Fitting an antibody to an acidic surface of a (2Fe-2S)-binding protein

Carboxylates are awkward groups to bury, because a binder that displaces their water must offer charges or hydrogen bonds in return. The site studied here, on a (2Fe-2S)-binding protein from Pseudomonadota, posed this problem with an acidic stretch lying beside loops rich in glycine, alanine and proline. Binding was never measured, and all structures and outcomes described here are computed predictions.

Target sequence: MSDGGVMNTETFLCRAADVPDGGALKIERAGRPPLAVFNVGGRFFVTDDTCTHGEASLSEGEIDADECVVECPWHSGAFDLATGKPCGAPCTIALKIHAFECRDGALYLLG

Starting antibody Fv: VH: EVQLQESGPSLVKPSQTLSLTCSVTGDTNRSSYWSWIRKFPGNKLEYMGYINGGGSTHYHPSLKSRISITRDTSKNQYYLQLNSVTTEDTATYYCARRLLAYWGQGTSVTVSS VL: DIVLTQSPATLSVTPGDSVSLSCRASQSDDGPSHWYQQKSHESPRLLIKYTSQAGSGIPSRFSGSGSGTDFTLSINSVETEDFGMYFCQQPEKGLRTFGGGTKLEIK

This is the structural model for those sequences.
């Protein structure tokens, strides 16, 4: 559940339409680690983009829409997109999940 | 339940282009990754490549100069083109969903003069 | 390039036997092993994902284990419907590589 009511251009992530269903979008941030925005059947998830096992970009990973999982492209370890929990070897360290708000066709990072 | 069905010619002459279609039905999610795999006589499997949800492709290096995987998402169809085939391309060809490994029934292709 | 060597190439058993199928990688890439079953005239079916997790609807007699370069598929009390080909598969540089297969057949 997103905390609503706060918005500014510095917290903008992307347009929802820019994240294809079954795909992801990498969000570069000046001076901060990149984020990944995932679209799974119209449900959106925002995570760190950097895999916790290696330094692979998770926005380039394969999404399992049925299990709601992303597979790291380097070593094929897997994370639950809703919780960030590792759910496929060799990944063992949780992925950070970021709260966001979807409003007027756009996603905004919260907190 | 996702179902996949391959279609295309069963016989192709050497030097021609093999063109196959994968038709996907029953897919209520918009899976991001669709693969082509082939099985040679003798039960050897080769992963040929995939196309992701954004339309980007990644191909086996040994095929990179000859292969093209494309899609038409409005028809839920995925296509394989393999150029300049030889008898060594004789195989059963499968399309598959990459992670869940839903595989089509396979289509046998013989490359022969 | 990773080569997956499956052994034995053929395994002849009586229903009720328990068996282990081996997959050895030529080098370790820290990646998991997945296992597929293909019966005659059927499509491959995912049995085990991420080394040790059962695929959807897979009977509990199938289990997977391993790490590094050595991976094993175990079938506890083989049933008549289990005869067919078994393939291991590992990720490789964003793609996938398959072993040469083990044929499980009736003795």
């Amino acid at each position: 559940m997103s905390d609503g009511g706060v918005m500014n251009t510095e917290t903008f992530l992307c347009r929802a339409a820019d994240v294809p269903d079954g795909g992801a979008l990498k969000i570069e941030r000046a001076g901060r680690p990149p984020l990944a925005v995932f679209n799974v059947g119209g449900r959106f998830f925002v995570t760190d983009d950097t895999c916790t096992h290696g330094e692979a970009s998770l926005s380039e990973g394969e999404i399992d829409a049925d299990e709601c999982v992303v597979e790291c492209p380097w070593h094929s370890g897997a994370f639950d997109l809703a919780t960030g929990k590792p759910c496929g070897a060799p990944c063992t360290i949780a992925l950070k999940i970021h709260a966001f708000e979807c409003r007027d066709g756009a996603l905004y990072l919260l907190g | 339940e996702v179902q996949l069905q391959e279609s295309g010619p069963s016989l192709v002459k050497p030097s021609q282009t093999l063109s196959l279609t994968c038709s996907v039905t029953g897919d209520t999610n918009r899976s991001s990754y669709w693969s082509w795999i082939r099985k040679f006589p003798g039960n050897k499997l080769e992963y040929m490549g995939y196309i992701n949800g954004g339309g980007s492709t990644h191909y086996h290096p040994s095929l990179k100069s000859r292969i093209s995987i494309t899609r038409d998402t409005s028809k839920n169809q995925y296509y394989l083109q393999l150029n300049s085939v030889t008898t060594e391309d004789t195989a059963t060809y499968y399309c598959a969903r990459r992670l869940l490994a839903y595989w089509g029934q396979g289509t046998s292709v013989t490359v022969s003069s | 390039d990773i080569v997956l060597t499956q052994s034995p190439a053929t395994l002849s058993v009586t229903p009720g036997d328990s068996v282990s199928l081996s997959c050895r990688a030529s080098q370790s890439d820290d990646g998991p092993s997945h296992w597929y079953q293909q019966k005659s005239h059927e499509s491959p079916r995912l049995l085990i994902k991420y080394t040790s997790q059962a695929g959807s609807g897979i009977p509990s007699r199938f289990s997977g284990s391993g790490s590094g370069t050595d991976f094993t598929l175990s079938i506890n009390s083989v049933e008549t419907e289990d005869f067919g080909m078994y393939f291991c598969q590992q990720p490789e540089k964003g793609l996938r590589t398959f072993g040469g297969g083990t044929k499980l057949e009736i003795k």

Binder residues are marked HC (heavy chain) or LC (light chain), unmarked residues belong to the target, and numbering is sequential along each chain. Initially, HC R97 formed a salt bridge with D66, while LC R96 and LC Y50 both engaged E71. Each candidate was compared with the baseline, the best design up to that point.

With HC L100V, engagement of the target was predicted to be preserved. Neither side chain made a steady contact from this CDR-H3 position, and the baseline was kept.

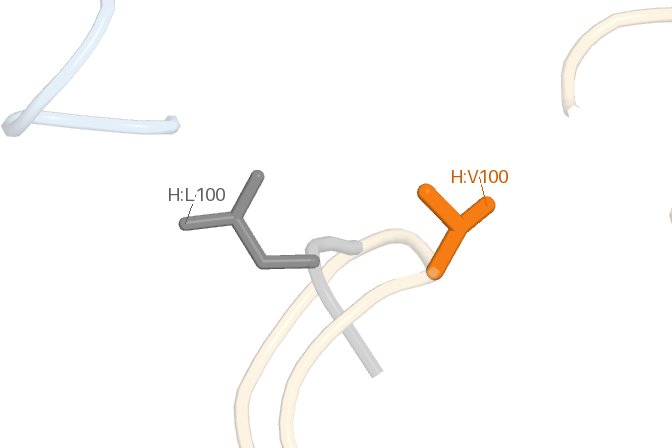
HC L100V, with the old binder laid onto the new pose and no target residue near enough to draw; close-ups show old side chains in gray, new ones in orange and target residues in blue. Only one of the repeated predictions is pictured each time, with dashes for its possible hydrogen bonds; only those that persist from model to model count as bonds in the text.

In the model, LC D29I+Y50N rendered the binder far less sticky. LC D29 had only grazed H75, whereas LC Y50, in CDR-L2, had hydrogen-bonded to E71 and packed against A78 and G88. The candidate could not be placed reliably, and the two mutations could not be judged separately.

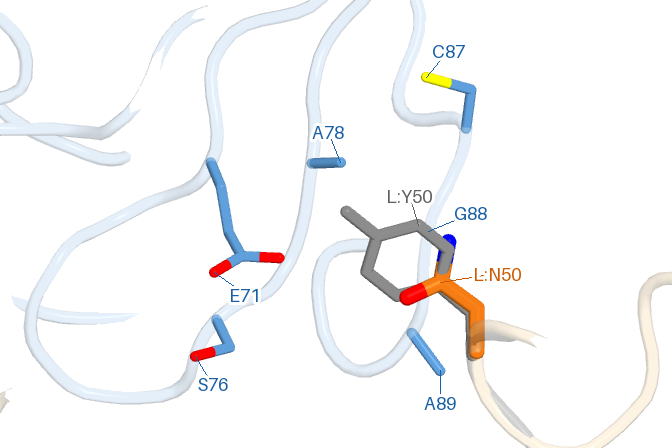
LC Y50N, laid onto the earlier pose, near target E71, A78 and G88.

The interface after LC Y50Q alone was predicted to be less stable. Again no dependable pose emerged. Glutamine can donate a hydrogen bond but lacks a flat ring, which suggested that tyrosine's packing mattered alongside its hydroxyl.

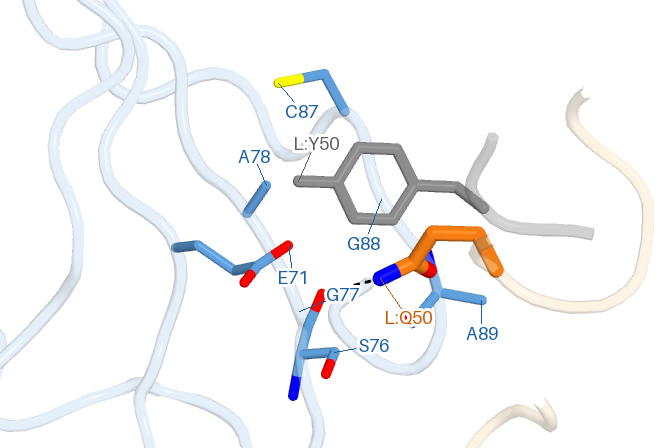
LC Y50Q beside target E71, A78 and G88.

For HC S32D+Y33P, the forecast was little change in binding. In CDR-H1, HC Y33 had bonded to the E60 backbone and covered G61 and E62. The proline instead rested on I63, and the aspartate reached A65. These gains may have offset the losses, and the baseline stood.

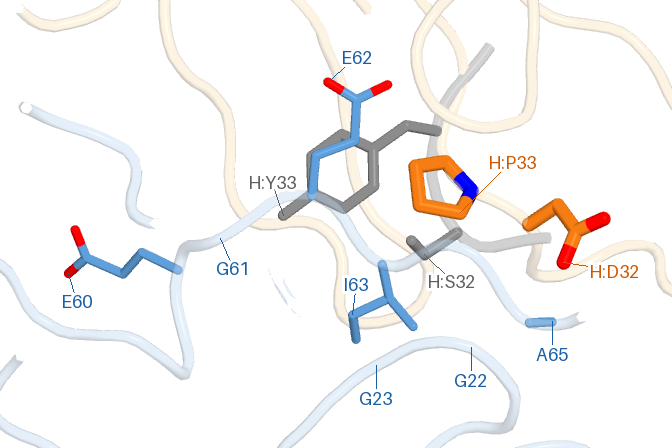
HC S32D+Y33P near target E60, E62, I63 and A65.

With LC P32Y, engagement was predicted to be severely impaired. This CDR-L1 proline had lightly touched H75, S76, A89 and P90, and its replacement left no trustworthy pose. Tyrosine may have been too bulky, or the loop may have needed proline's rigidity.

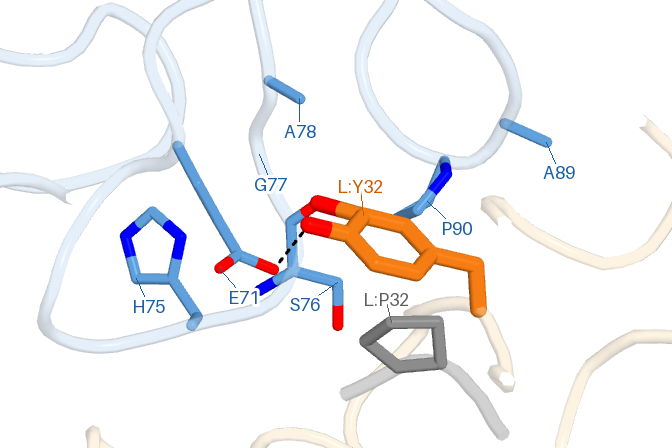
LC P32Y among target H75, S76, A89 and P90.

As modelled, HC Y33W+L99R made the binder stickier. The tryptophan gave up the E60 bond but still covered G61 and E62 and reached P73. In CDR-H3, the arginine kept leucine's backbone bond to E62 and its packing on E62, D64 and E71, while adding salt bridges to D64 and E67. Replacing a hydrocarbon with a cation among acids plausibly helped, although neither mutation was isolated. Both entered the baseline.

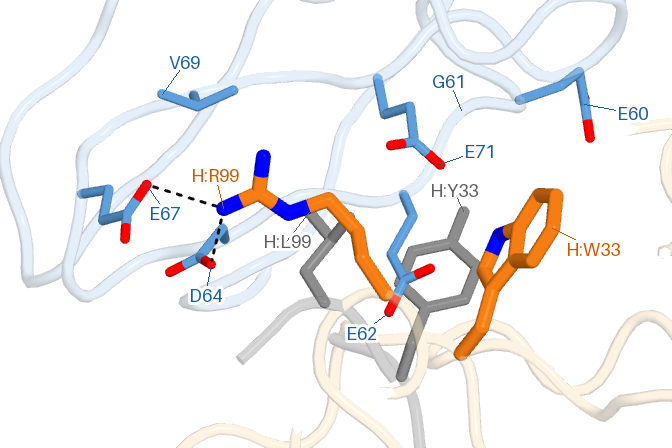
HC Y33W+L99R with target G61, E62, D64, E67 and E71.

The interface after HC R98N+LC K93R was predicted to be more stable, and both mutations were carried forward. HC R98 had formed salt bridges with D64, D66 and E67, whereas the asparagine hydrogen-bonded to D64 and D66. Between HC R97 and HC R99, a compact neutral donor may have relieved crowding of positive charge. HC S31 also gained bonds to D21 and the G41 backbone. LC K93 had brushed P73 and W74, and its replacement made no steady contact here, though a contribution could not be excluded.

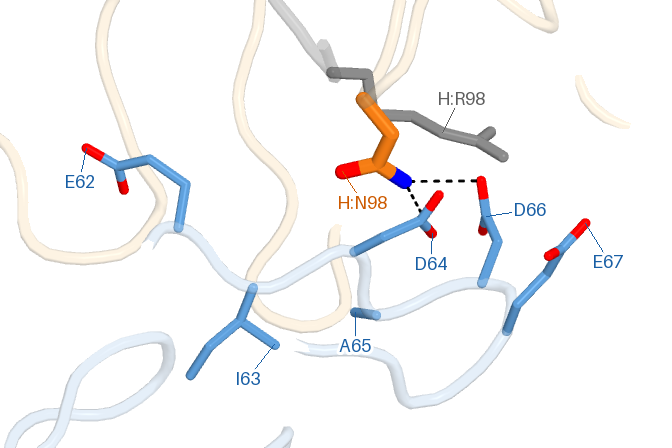
HC R98N beside target D64, D66 and E67.

For HC N52Y, the forecast was much worse binding. The CDR-H2 asparagine had hydrogen-bonded to E62 and packed against it, but tyrosine merely skimmed G61 and I63. HC S31 lost its new bonds, and a salt bridge from LC R96 to E62 did not compensate. The position appeared to suit a short polar side chain.

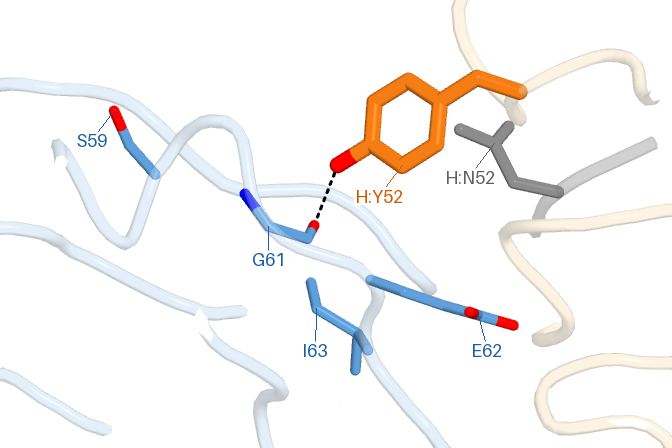
HC N52Y near target G61, E62 and I63.

With LC D30E+Y50S, engagement was expected to be impaired. The glutamate added a hydrogen bond to H75, which aspartate had only packed against. The serine bonded to the C87 backbone and still touched G88, but lost E71, A78 and A89. Given the earlier result with glutamine, removing the tyrosine was the likelier cause.

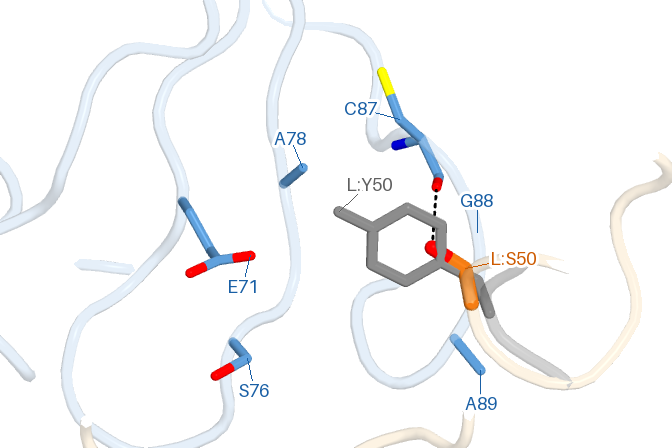
LC Y50S with target E71, A78, C87 and G88.

In the model, HC S32H rendered the binder stickier, and it joined the baseline. Serine had scarcely reached A65 and D66, whereas the imidazole packed on A65. Nearby, HC R30 settled against G41 and bonded to the A65 backbone, and HC S31 traded its G41 bond for another to D21. The ring may have helped seat CDR-H1. Aspartate had also reached A65, without net benefit, but in the company of HC Y33P.

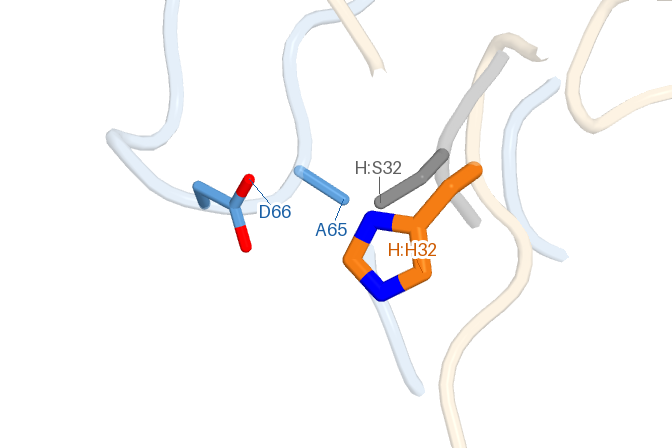
HC S32H beside target A65 and D66.

The interface after LC G31S was predicted to be about as stable as before. Glycine's faint contact with H75 disappeared, while the LC D29 backbone bonded to that histidine and HC G54 lost a backbone bond to G22. The mutation was not retained.

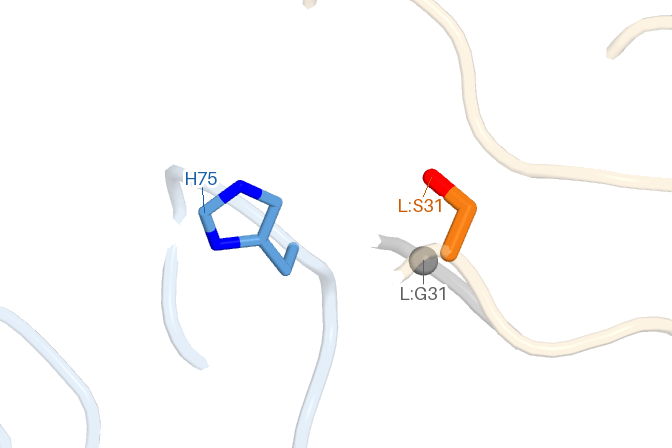
LC G31S near target H75.

For HC H58F+LC D29T, the forecast was essentially unchanged binding. The CDR-H2 histidine had only grazed E62, phenylalanine made no steady contact, and threonine brushed H75 as aspartate had. HC R30 lost its hold on G41 and A65 while HC S31 and HC G54 gained bonds, so contacts at this edge seemed exchangeable. The baseline stayed.

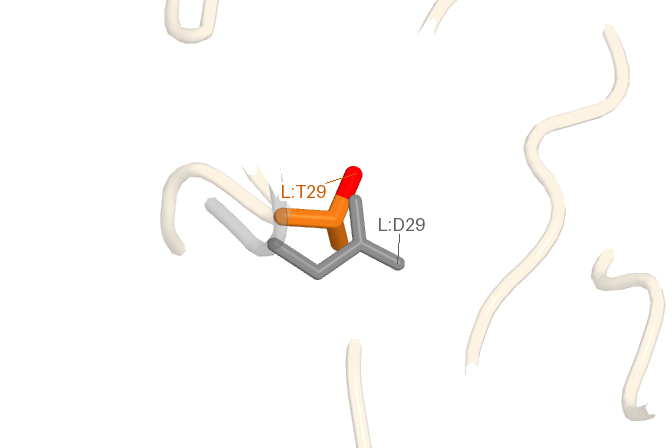
LC D29T, with no target residue near enough to draw.

With HC R99Y, engagement was predicted to be greatly impaired. The arginine had packed on D64 and V69 and formed salt bridges with D64 and E67, whereas tyrosine only lay against E71. CDR-H1 also shed contacts. A neutral ring presumably could not satisfy these acids, which supported a role for arginine in the earlier paired gain.

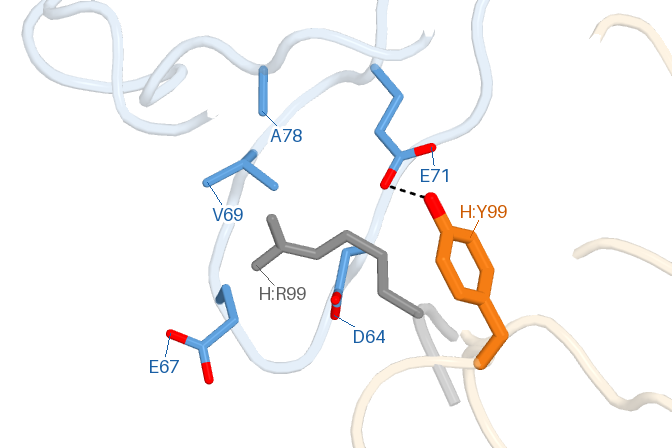
HC R99Y among target D64, E67, V69 and E71.

As modelled, HC R30T+G53S made the binder less sticky. Threonine lost arginine's contacts with G41 and A65 and hardly reached D21. In CDR-H2, serine bonded to the G22 backbone, which glycine had only approached, but HC S31 lost its bonds to D21 and HC H32 left A65. Either mutation could have unseated CDR-H1.

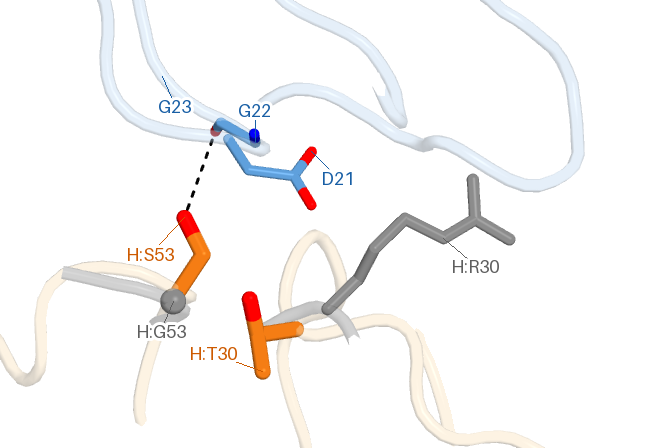
HC R30T+G53S, with the old binder laid onto the new pose, near target D21, G22 and G23.

The interface after LC A54S was expected to be as stable as before. Neither residue contacted the target steadily from this CDR-L2 position, and alanine was kept.

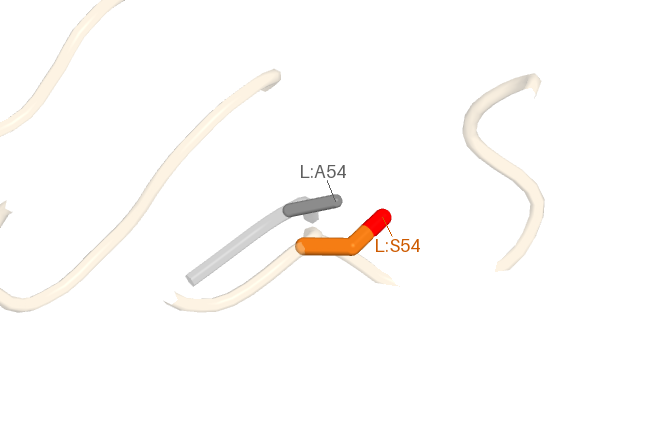
LC A54S, with no target residue near enough to draw.

For HC G53S alone, the forecast was worse binding. The serine bonded to the D21 backbone, while HC R30 lost G41 and A65. Similar losses had been tolerated with HC H58F+LC D29T, so the contacts did not fully explain the result. Glycine may have allowed a closer approach or a backbone conformation that serine disfavored.

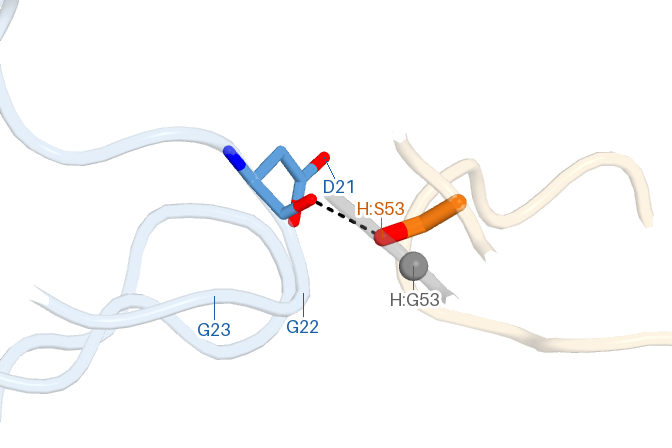
HC G53S beside target D21, G22 and G23.

The best design overall carried HC S32H+Y33W+R98N+L99R and LC K93R. It was predicted to bind far better than the starting antibody, with a confidently modelled interface.

Final sequence: VH: EVQLQESGPSLVKPSQTLSLTCSVTGDTNRSHWWSWIRKFPGNKLEYMGYINGGGSTHYHPSLKSRISITRDTSKNQYYLQLNSVTTEDTATYYCARNRLAYWGQGTSVTVSS VL: DIVLTQSPATLSVTPGDSVSLSCRASQSDDGPSHWYQQKSHESPRLLIKYTSQAGSGIPSRFSGSGSGTDFTLSINSVETEDFGMYFCQQPERGLRTFGGGTKLEIK

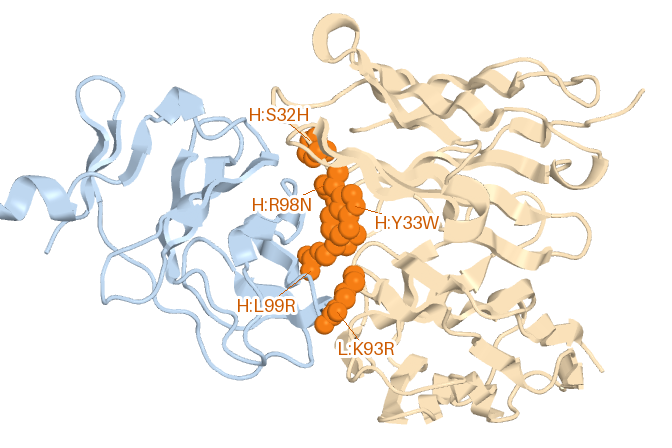
The final complex, with the target in pale blue, the binder in pale orange and side chains differing from the start as orange spheres.

Taken together, the predictions favored a mixture of cations and neutral donors against the acidic stretch. Arginine at HC 99 met D64 and E67, supported by HC R97 at D66 and LC K49 at E67, while asparagine suited HC 98, although it was tested only in a pair. E62 was served by the short amide of HC N52, together with HC Y50 and HC W33. E71 was paired with LC R96 and LC Y50, whose ring also covered A78, G88 and A89, and histidine at HC 32 provided packing on A65.

The predictions argued against smaller polar replacements for LC Y50, tyrosine at HC 52, HC 99 or LC 32, and serine in place of HC G53. Conservative mutations away from the contacts changed little, and an added hydrogen bond or salt bridge was no guarantee of better predicted binding.